# Side-chain replacements in a nanobody against a helix-turn-helix regulator

The target is a helix-turn-helix transcriptional regulator from Bacillota, possibly one domain of a larger protein.

Target sequence: MIKNIAVPPGATIREQLENRGIPQKEFALRMGMSEKHISSLIGGYVKLDHNTALKLETVLGILAEFWDRFEYLYREQLKYQGESEGK

Starting nanobody: EVQLVESGGGLVQPGGSLRLSCVGSGRTLSTSFIGWYRQAPGQEPEFLARIISGGNIYYADSVKGRFTISRDLAKSTVYLQMDYLKPEDTAVYYCNAIDPFRLQQAWGQGTQVTVSS

Structure prediction before any mutation:
């Protein structure tokens, strides 16, 4: 059922980069992070902490509070998805 | 509690058009990220398009140039205009709303689109 899908904030980050034509390498530089860290963030494998949210606001112009709350929703959704999939 | 209701699906011939609606009841969509997804039987859900609260729009490559997302915030409605429809567009279409300020996410129940002669 589609409602069991956890939508990560990273999906929106990827969409913004593609829409703006910003390569991940350039984005990593602007964020002050490694490309590996950026890839993990986009994939939802690492937490989007508040410091990252502040950098996202600076680089992408989307409020840090929005990112903080989006991450909270994602992690809550993962609890339901994990229960369904047994992971 | 928030609910999303999709409508506008149906049977259409290849090359035809449909306009889907996603109506939010019990809340405004002004602070929400609204996305459209579709799922055909036996396949993973596919992301199609998103409009975020600031108005930025993104389309998946598979539908870019054929599908158009728009919104009417006064009516709490997001639309998906689908043109040049192909049989491979046959699926159940879902809208999704993510509202971080209200700490809410919702999915609609879906609307069937069938493209067949």
């Amino acid at each position: 059922m589609i409602k069991n899908i956890a939508v990560p904030p990273g999906a929106t980050i990827r969409e913004q980069l593609e829409n703006r034509g910003i390569p991940q390498k350039e984005f990593a530089l602007r964020m002050g992070m490694s490309e590996k860290h950026i890839s993990s963030l986009i994939g939802g494998y690492v937490k989007l902490d508040h410091n990252t949210a502040l950098k996202l606001e600076t680089v992408l112009g989307i409020l840090a509070e929005f990112w903080d709350r989006f991450e909270y929703l994602y992690r809550e959704q993962l609890k339901y998805q994990g229960e369904s999939e047994g992971k | 509690e928030v609910q999303l209701v999709e409508s506008g699906g149906g049977l259409v011939q290849p090359g035809g058009s449909l306009r889907l609606s996603c109506v939010g009841s019990g809340r405004t969509l002004s602070t929400s990220f609204i996305g459209w997804y579709r799922q055909a039987p036996g396949q993973e859900p596919e992301f199609l398009a998103r409009i975020i609260s600031g108005g930025n729009i993104y389309y998946a490559d598979s539908v870019k140039g054929r599908f158009t997302i728009s919104r009417d915030l006064a009516k709490s409605t997001v639309y998906l205009q689908m043109d040049y429809l192909k049989p491979e567009d046959t699926a159940v279409y879902y809208c999704n709303a993510i509202d971080p300020f209200r700490l809410q996410q919702a999915w609609g129940q879906g609307t069937q689109v069938t493209v067949s002669s």

The site combines the target's N-terminal loop (M1 to V7), a helical stretch from A11 to N19, and the largely helical region from L63 to Q77. All structures and outcomes here are computed predictions, not laboratory measurements.

Numbering is sequential along each chain and follows no antibody scheme. Every replacement is in the nanobody, and each mutant is made from and compared with the reference, the best design so far.

## F33H

Problem: What happens when histidine replaces phenylalanine in CDR1?

Solution: The mutant scores far below the reference. F33 packs against target T12, F66 and F70, whereas the mutant has no reliable pose. A polar ring probably suits this largely hydrophobic patch poorly.

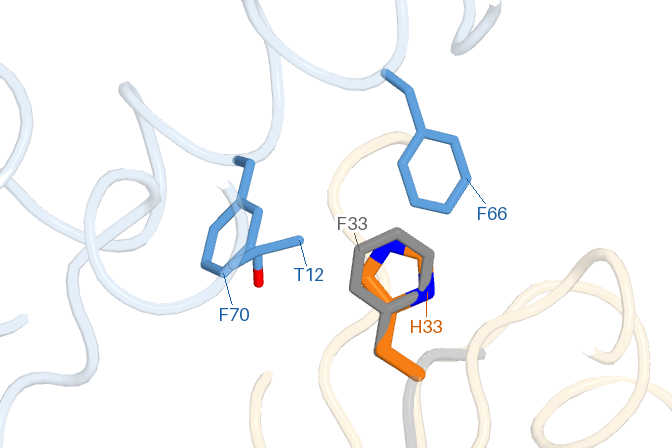
F33H laid onto the earlier design's pose near target T12, F66 and F70, with the old side chain gray, the new one orange and target residues blue. Each close-up shows one of several predicted models, with close polar atoms joined by dashes; the text counts only contacts that most of the models share.

## Y58F

Problem: How does removing a tyrosine hydroxyl in CDR2 affect the design?

Solution: It is predicted to be deleterious. Y58 lies against target E15 and E18 and hydrogen-bonds to E18. Phenylalanine lacks the hydroxyl, which may explain why this mutant's placement is uncertain.

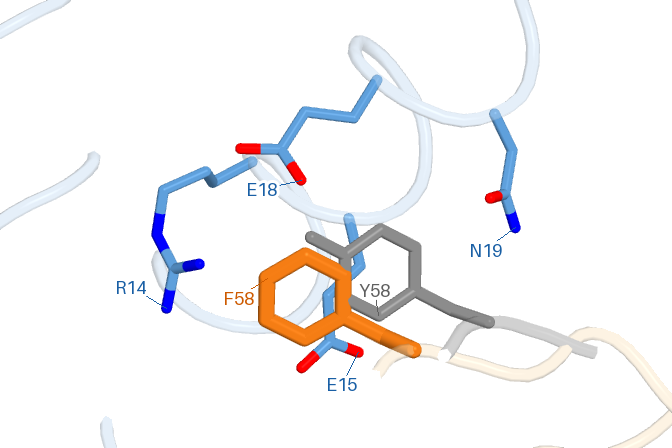
Y58F with target R14, E15, E18 and N19.

## Y58Q

Problem: How does glutamine fare at the same position?

Solution: Binding is predicted to be much weaker, and no dependable pose emerges. Glutamine can donate hydrogen bonds, but it lacks the broad ring that rests on target E15 and E18, so that packing may matter.

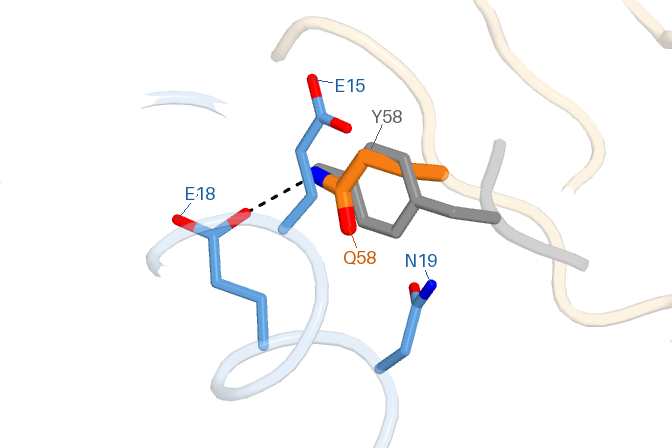
Y58Q with target E15, E18 and N19.

## I57T, Y58F and F101W

Problem: What follows from combining I57T and Y58F in CDR2 with F101W in CDR3?

Solution: This mutant scores far above the reference and takes its place. The larger W101 keeps the packing on target E65 and F66 and the backbone hydrogen bond to R69, while trading packing on R69 for L63. F58 rests on target E15 and N19, without the bond to E18. I57 only grazes target N19, and T57 has no consistent partner.

Elsewhere, nanobody Q105 gains a hydrogen bond to the backbone of target L73, Y94 reaches M1, and Y37 shifts from I2 to I5. Nanobody F33 loses target F70, and L103 loses Y72. Wider coverage by tryptophan is a plausible benefit, especially as Y58F alone scores lower, but no single replacement can be credited.

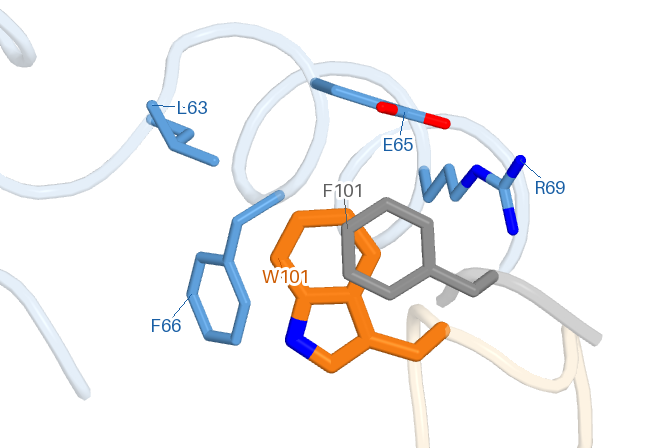
F101W with target L63, E65, F66 and R69.

## F58K, D99W and Q105Y

Problem: What is the effect of lysine in CDR2 plus two aromatics in CDR3?

Solution: The combination is predicted to be strongly deleterious. In the reference, F58 covers target E15 and N19, D99 brushes L73, and Q105 packs and hydrogen-bonds there. The mutant cannot be placed reliably, and the replacements' effects cannot be separated.

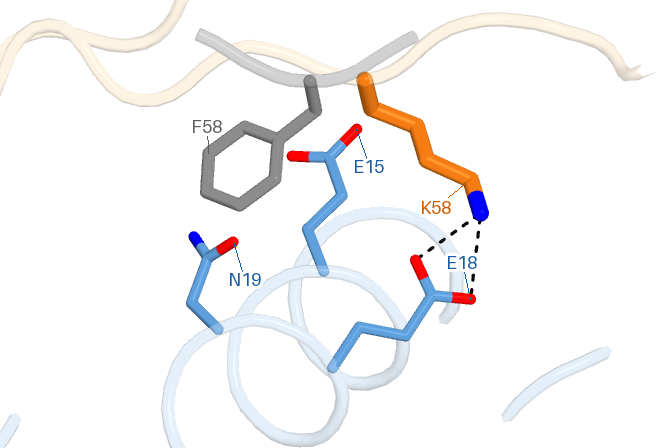
F58K with target E15, E18 and N19.

## L103F

Problem: How does an aromatic ring compare with leucine here in CDR3?

Solution: The mutant is predicted to bind much more weakly. L103 packs on target R69, and F103 adds Y72, but nanobody Y94 loses target M1 and Q105 no longer packs on L73. The bulkier ring may unsettle the surrounding fit.

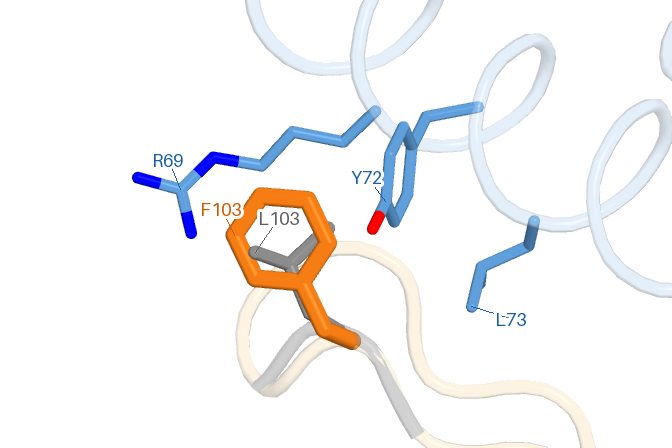
L103F with target R69, Y72 and L73.

## F58R

Problem: What does arginine do at position 58?

Solution: It scores far below phenylalanine. R58 keeps the packing on target E15 and adds a salt bridge to it, but leaves N19 and approaches the positive R14. Nanobody F33 gains target F70 and N56 gains N19, while Q105 loses packing on L73. Charge repulsion and the missing ring may outweigh the gains.

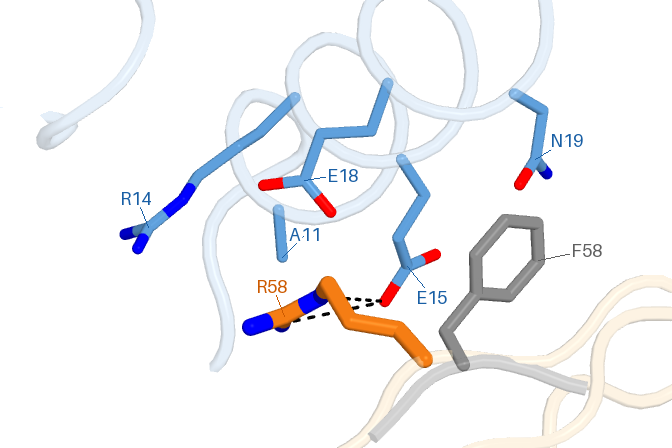
F58R with target R14, E15, E18 and N19.

## D99G

Problem: What happens when this CDR3 aspartate becomes glycine?

Solution: The prediction is much weaker binding, with no trustworthy pose. D99 has only marginal contact with target L73, so contacts do not explain the drop. Glycine might leave the loop too flexible.

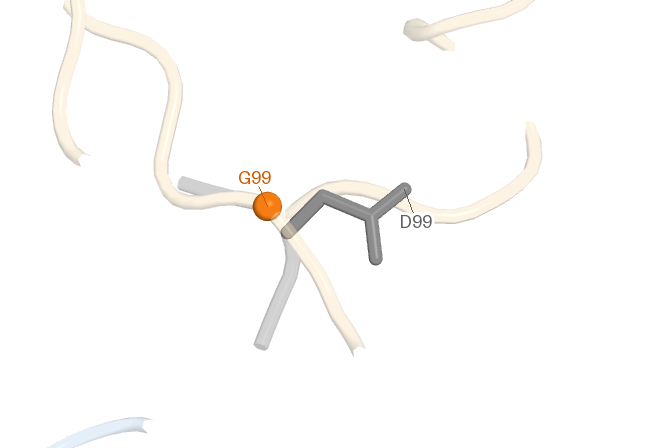
D99G laid onto the earlier design's pose, with no target residue close enough to draw.

## R50H

Problem: How does histidine compare with arginine in CDR2?

Solution: The mutant falls far below the reference. R50 packs and forms a salt bridge with target E15, despite lying near R14. The shorter, mostly uncharged H50 only skims target A11, and packing of nanobody F58 on N19 and Q105 on L73 also disappears. The salt bridge seems worth the nearby like charge.

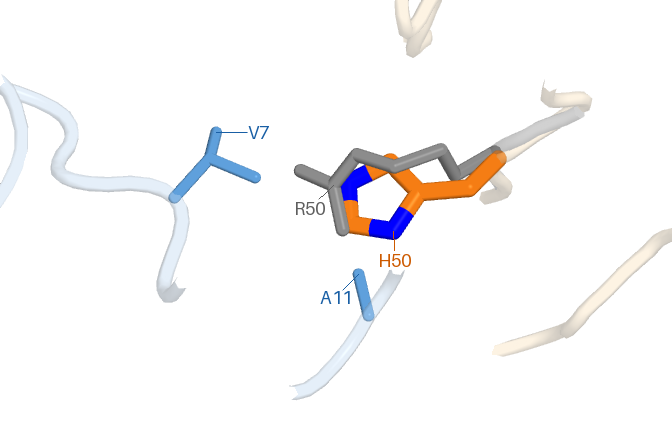
R50H with target V7 and A11, the old binder laid onto the new pose.

## P100T

Problem: What follows when threonine replaces the CDR3 proline?

Solution: A strongly deleterious effect is predicted. P100 nestles against target F66, R69 and F70, while the mutant's pose is uncertain. Proline probably supplies both a nonpolar surface and a constrained backbone.

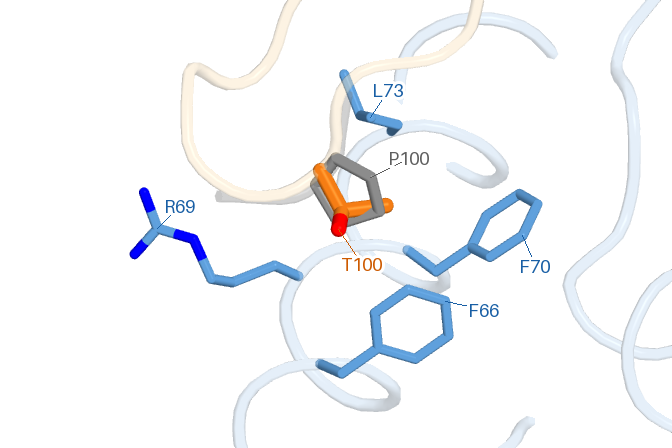
P100T with target F66, R69, F70 and L73.

## N96V

Problem: What does valine do at the base of CDR3?

Solution: The mutant scores below the reference. N96 hardly reaches target V7, whereas V96 packs on I5. In the framework, W107 trades target I5 for Q77, P45 loses I2 and Y94 loses M1. The new contact may come at the expense of the hold on the target's N-terminal loop.

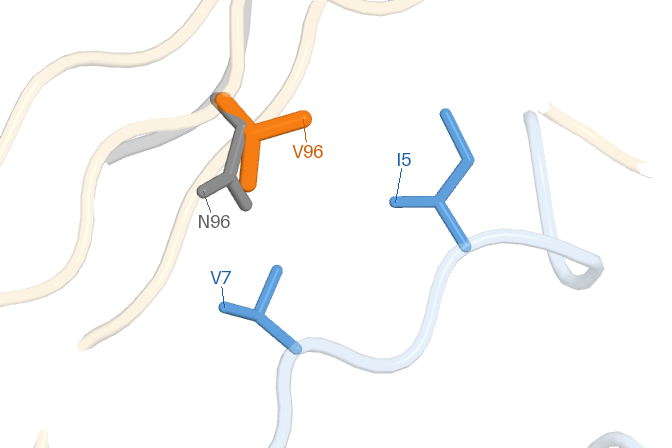
N96V with target I5 and V7.

## P100L

Problem: How does leucine fare in place of the proline?

Solution: This mutant is predicted to bind far more weakly. L100 keeps target F66, R69 and F70 and adds a backbone hydrogen bond to R69. However, nanobody W101 loses target L63 and F66, and Y94 loses M1. New packing by nanobody L103, Q105 and W107 evidently does not compensate. As with threonine, the loop may need proline's shape.

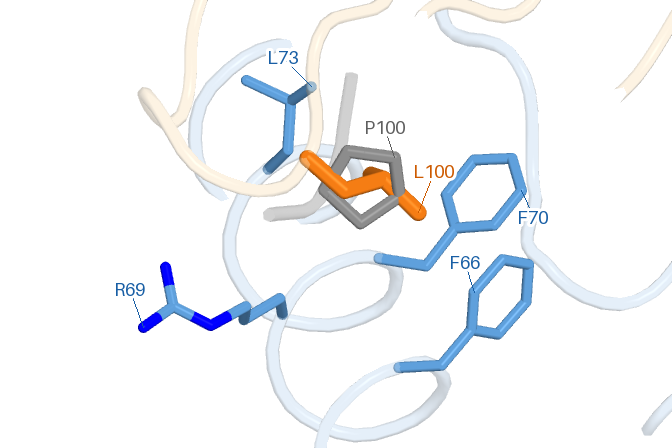
P100L with target F66, R69, F70 and L73.

## F33I

Problem: What is the effect of isoleucine at position 33?

Solution: It is predicted to be beneficial, and the mutant becomes the reference. F33 packs on target T12 and F66, while I33 packs on F66 and F70. Taken with F33H, this suggests that the patch prefers a nonpolar side chain and needs no ring.

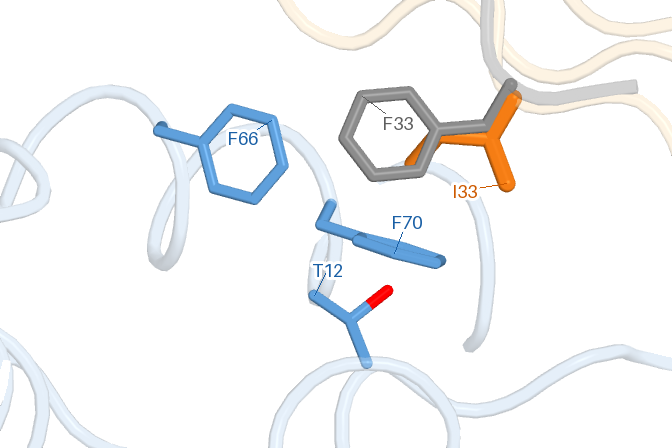
F33I with target T12, F66 and F70.

## F58K

Problem: What does lysine at position 58 do on its own?

Solution: Predicted binding is weaker. K58 keeps target E15 and forms a salt bridge with E18, but gives up N19, and nanobody R50 stops packing on E15. As with arginine, an ion pair seems a poor exchange for the ring.

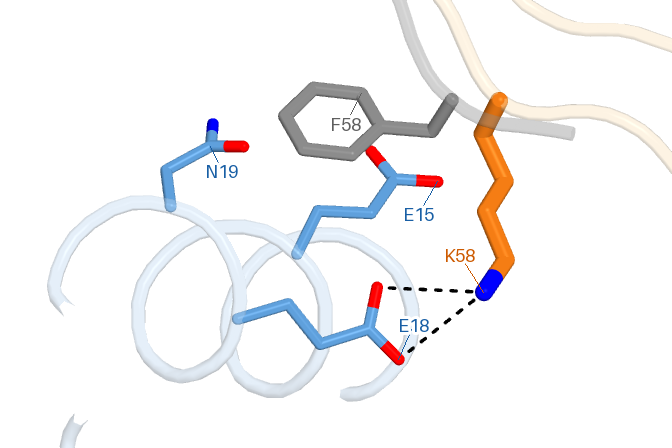
F58K with target E15, E18 and N19.

## L29I

Problem: What happens when a CDR1 leucine becomes its isomer?

Solution: The replacement is predicted to be neutral, and the reference stays. Neither side chain touches the target consistently, which fits the lack of effect.

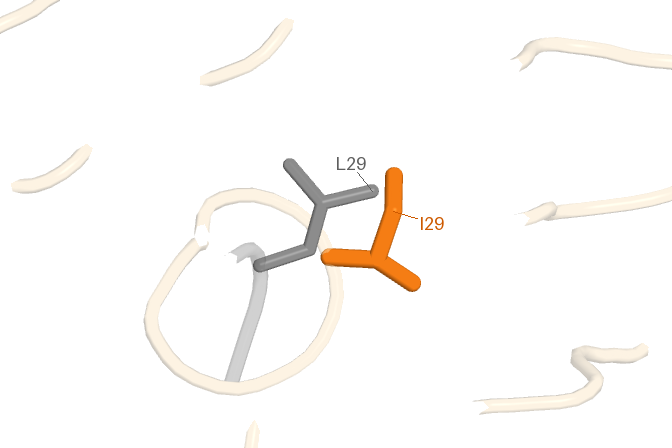
L29I, with no target residue near enough to draw.

## F58L, I98R and Q104L

Problem: How do two leucines and an arginine fare across CDR2 and CDR3?

Solution: Together they score far below the reference, with no reliable pose. In the reference, F58 covers target E15 and N19, I98 packs on V7 and F70, and Q104 grazes L73. Putting a charge against the hydrophobic V7 and F70 may be costly, but I98R is not tested alone.

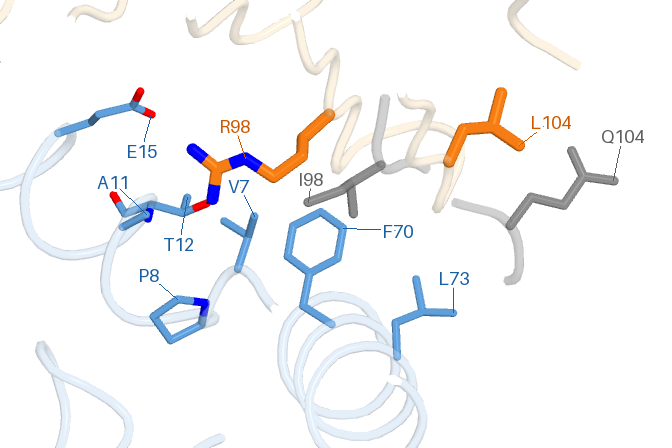
I98R and Q104L near target V7, F70 and L73.

## Q105N

Problem: What comes of shortening this CDR3 amide side chain?

Solution: The mutant is predicted to bind more tightly and becomes the reference. Q105 hydrogen-bonds to the backbone of target L73, whereas N105 packs against that residue. Nanobody Q39 also loses target I2. These contacts do not readily explain the gain.

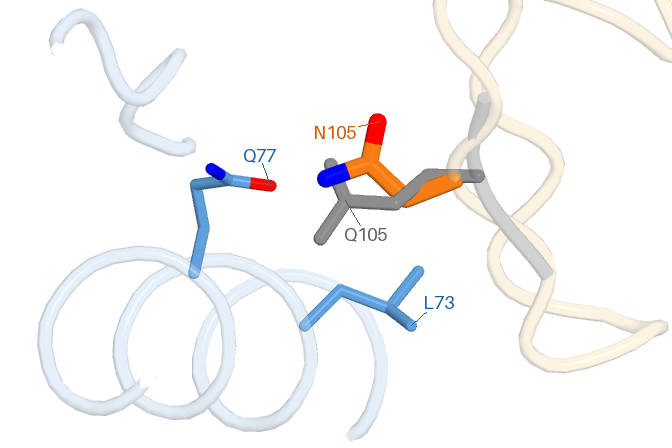
Q105N with target L73 and Q77.

## The final design

The best design carries F33I, I57T, Y58F, F101W and Q105N. It scores far above the starting nanobody, and its interface is predicted with confidence.

Final sequence: EVQLVESGGGLVQPGGSLRLSCVGSGRTLSTSIIGWYRQAPGQEPEFLARIISGGNTFYADSVKGRFTISRDLAKSTVYLQMDYLKPEDTAVYYCNAIDPWRLQNAWGQGTQVTVSS

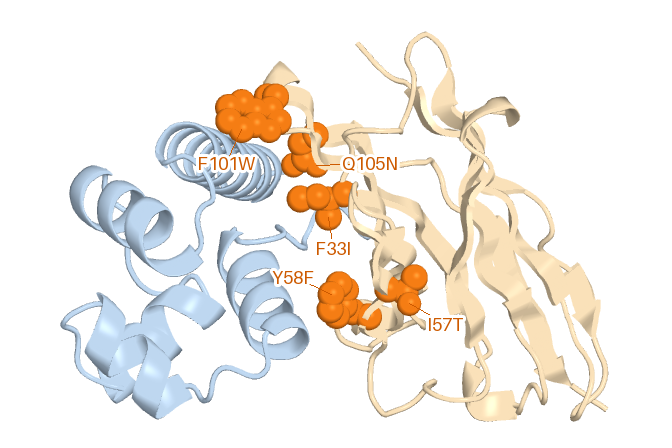
The final complex, with the target pale blue, the nanobody pale orange and side chains that differ from the start as orange spheres.

## What this target wants from a binder

The predictions favor nonpolar packing around target V7, F66 and F70, supplied by nanobody I33, I98 and P100. Beside them, the large aromatic W101 spans target L63, E65 and F66 and makes a backbone hydrogen bond to R69, although its benefit is seen only in combination. Leucine is preferred to phenylalanine at nanobody position 103, against target R69, and asparagine to glutamine at 105, against L73.

On the target's polar helix, the models favor nanobody R50 paired with E15 and an aromatic ring at 58 lying across E15, E18 and N19. Framework residues Y37, P45, Y94 and W107 provide hydrophobic cover for the target's N-terminal loop.

The predictions disfavor histidine at nanobody positions 33 and 50, glutamine or a positive charge at 58, valine at 96, glycine at 99 and loss of the proline at 100. They also caution against gaining one contact at the cost of established packing nearby.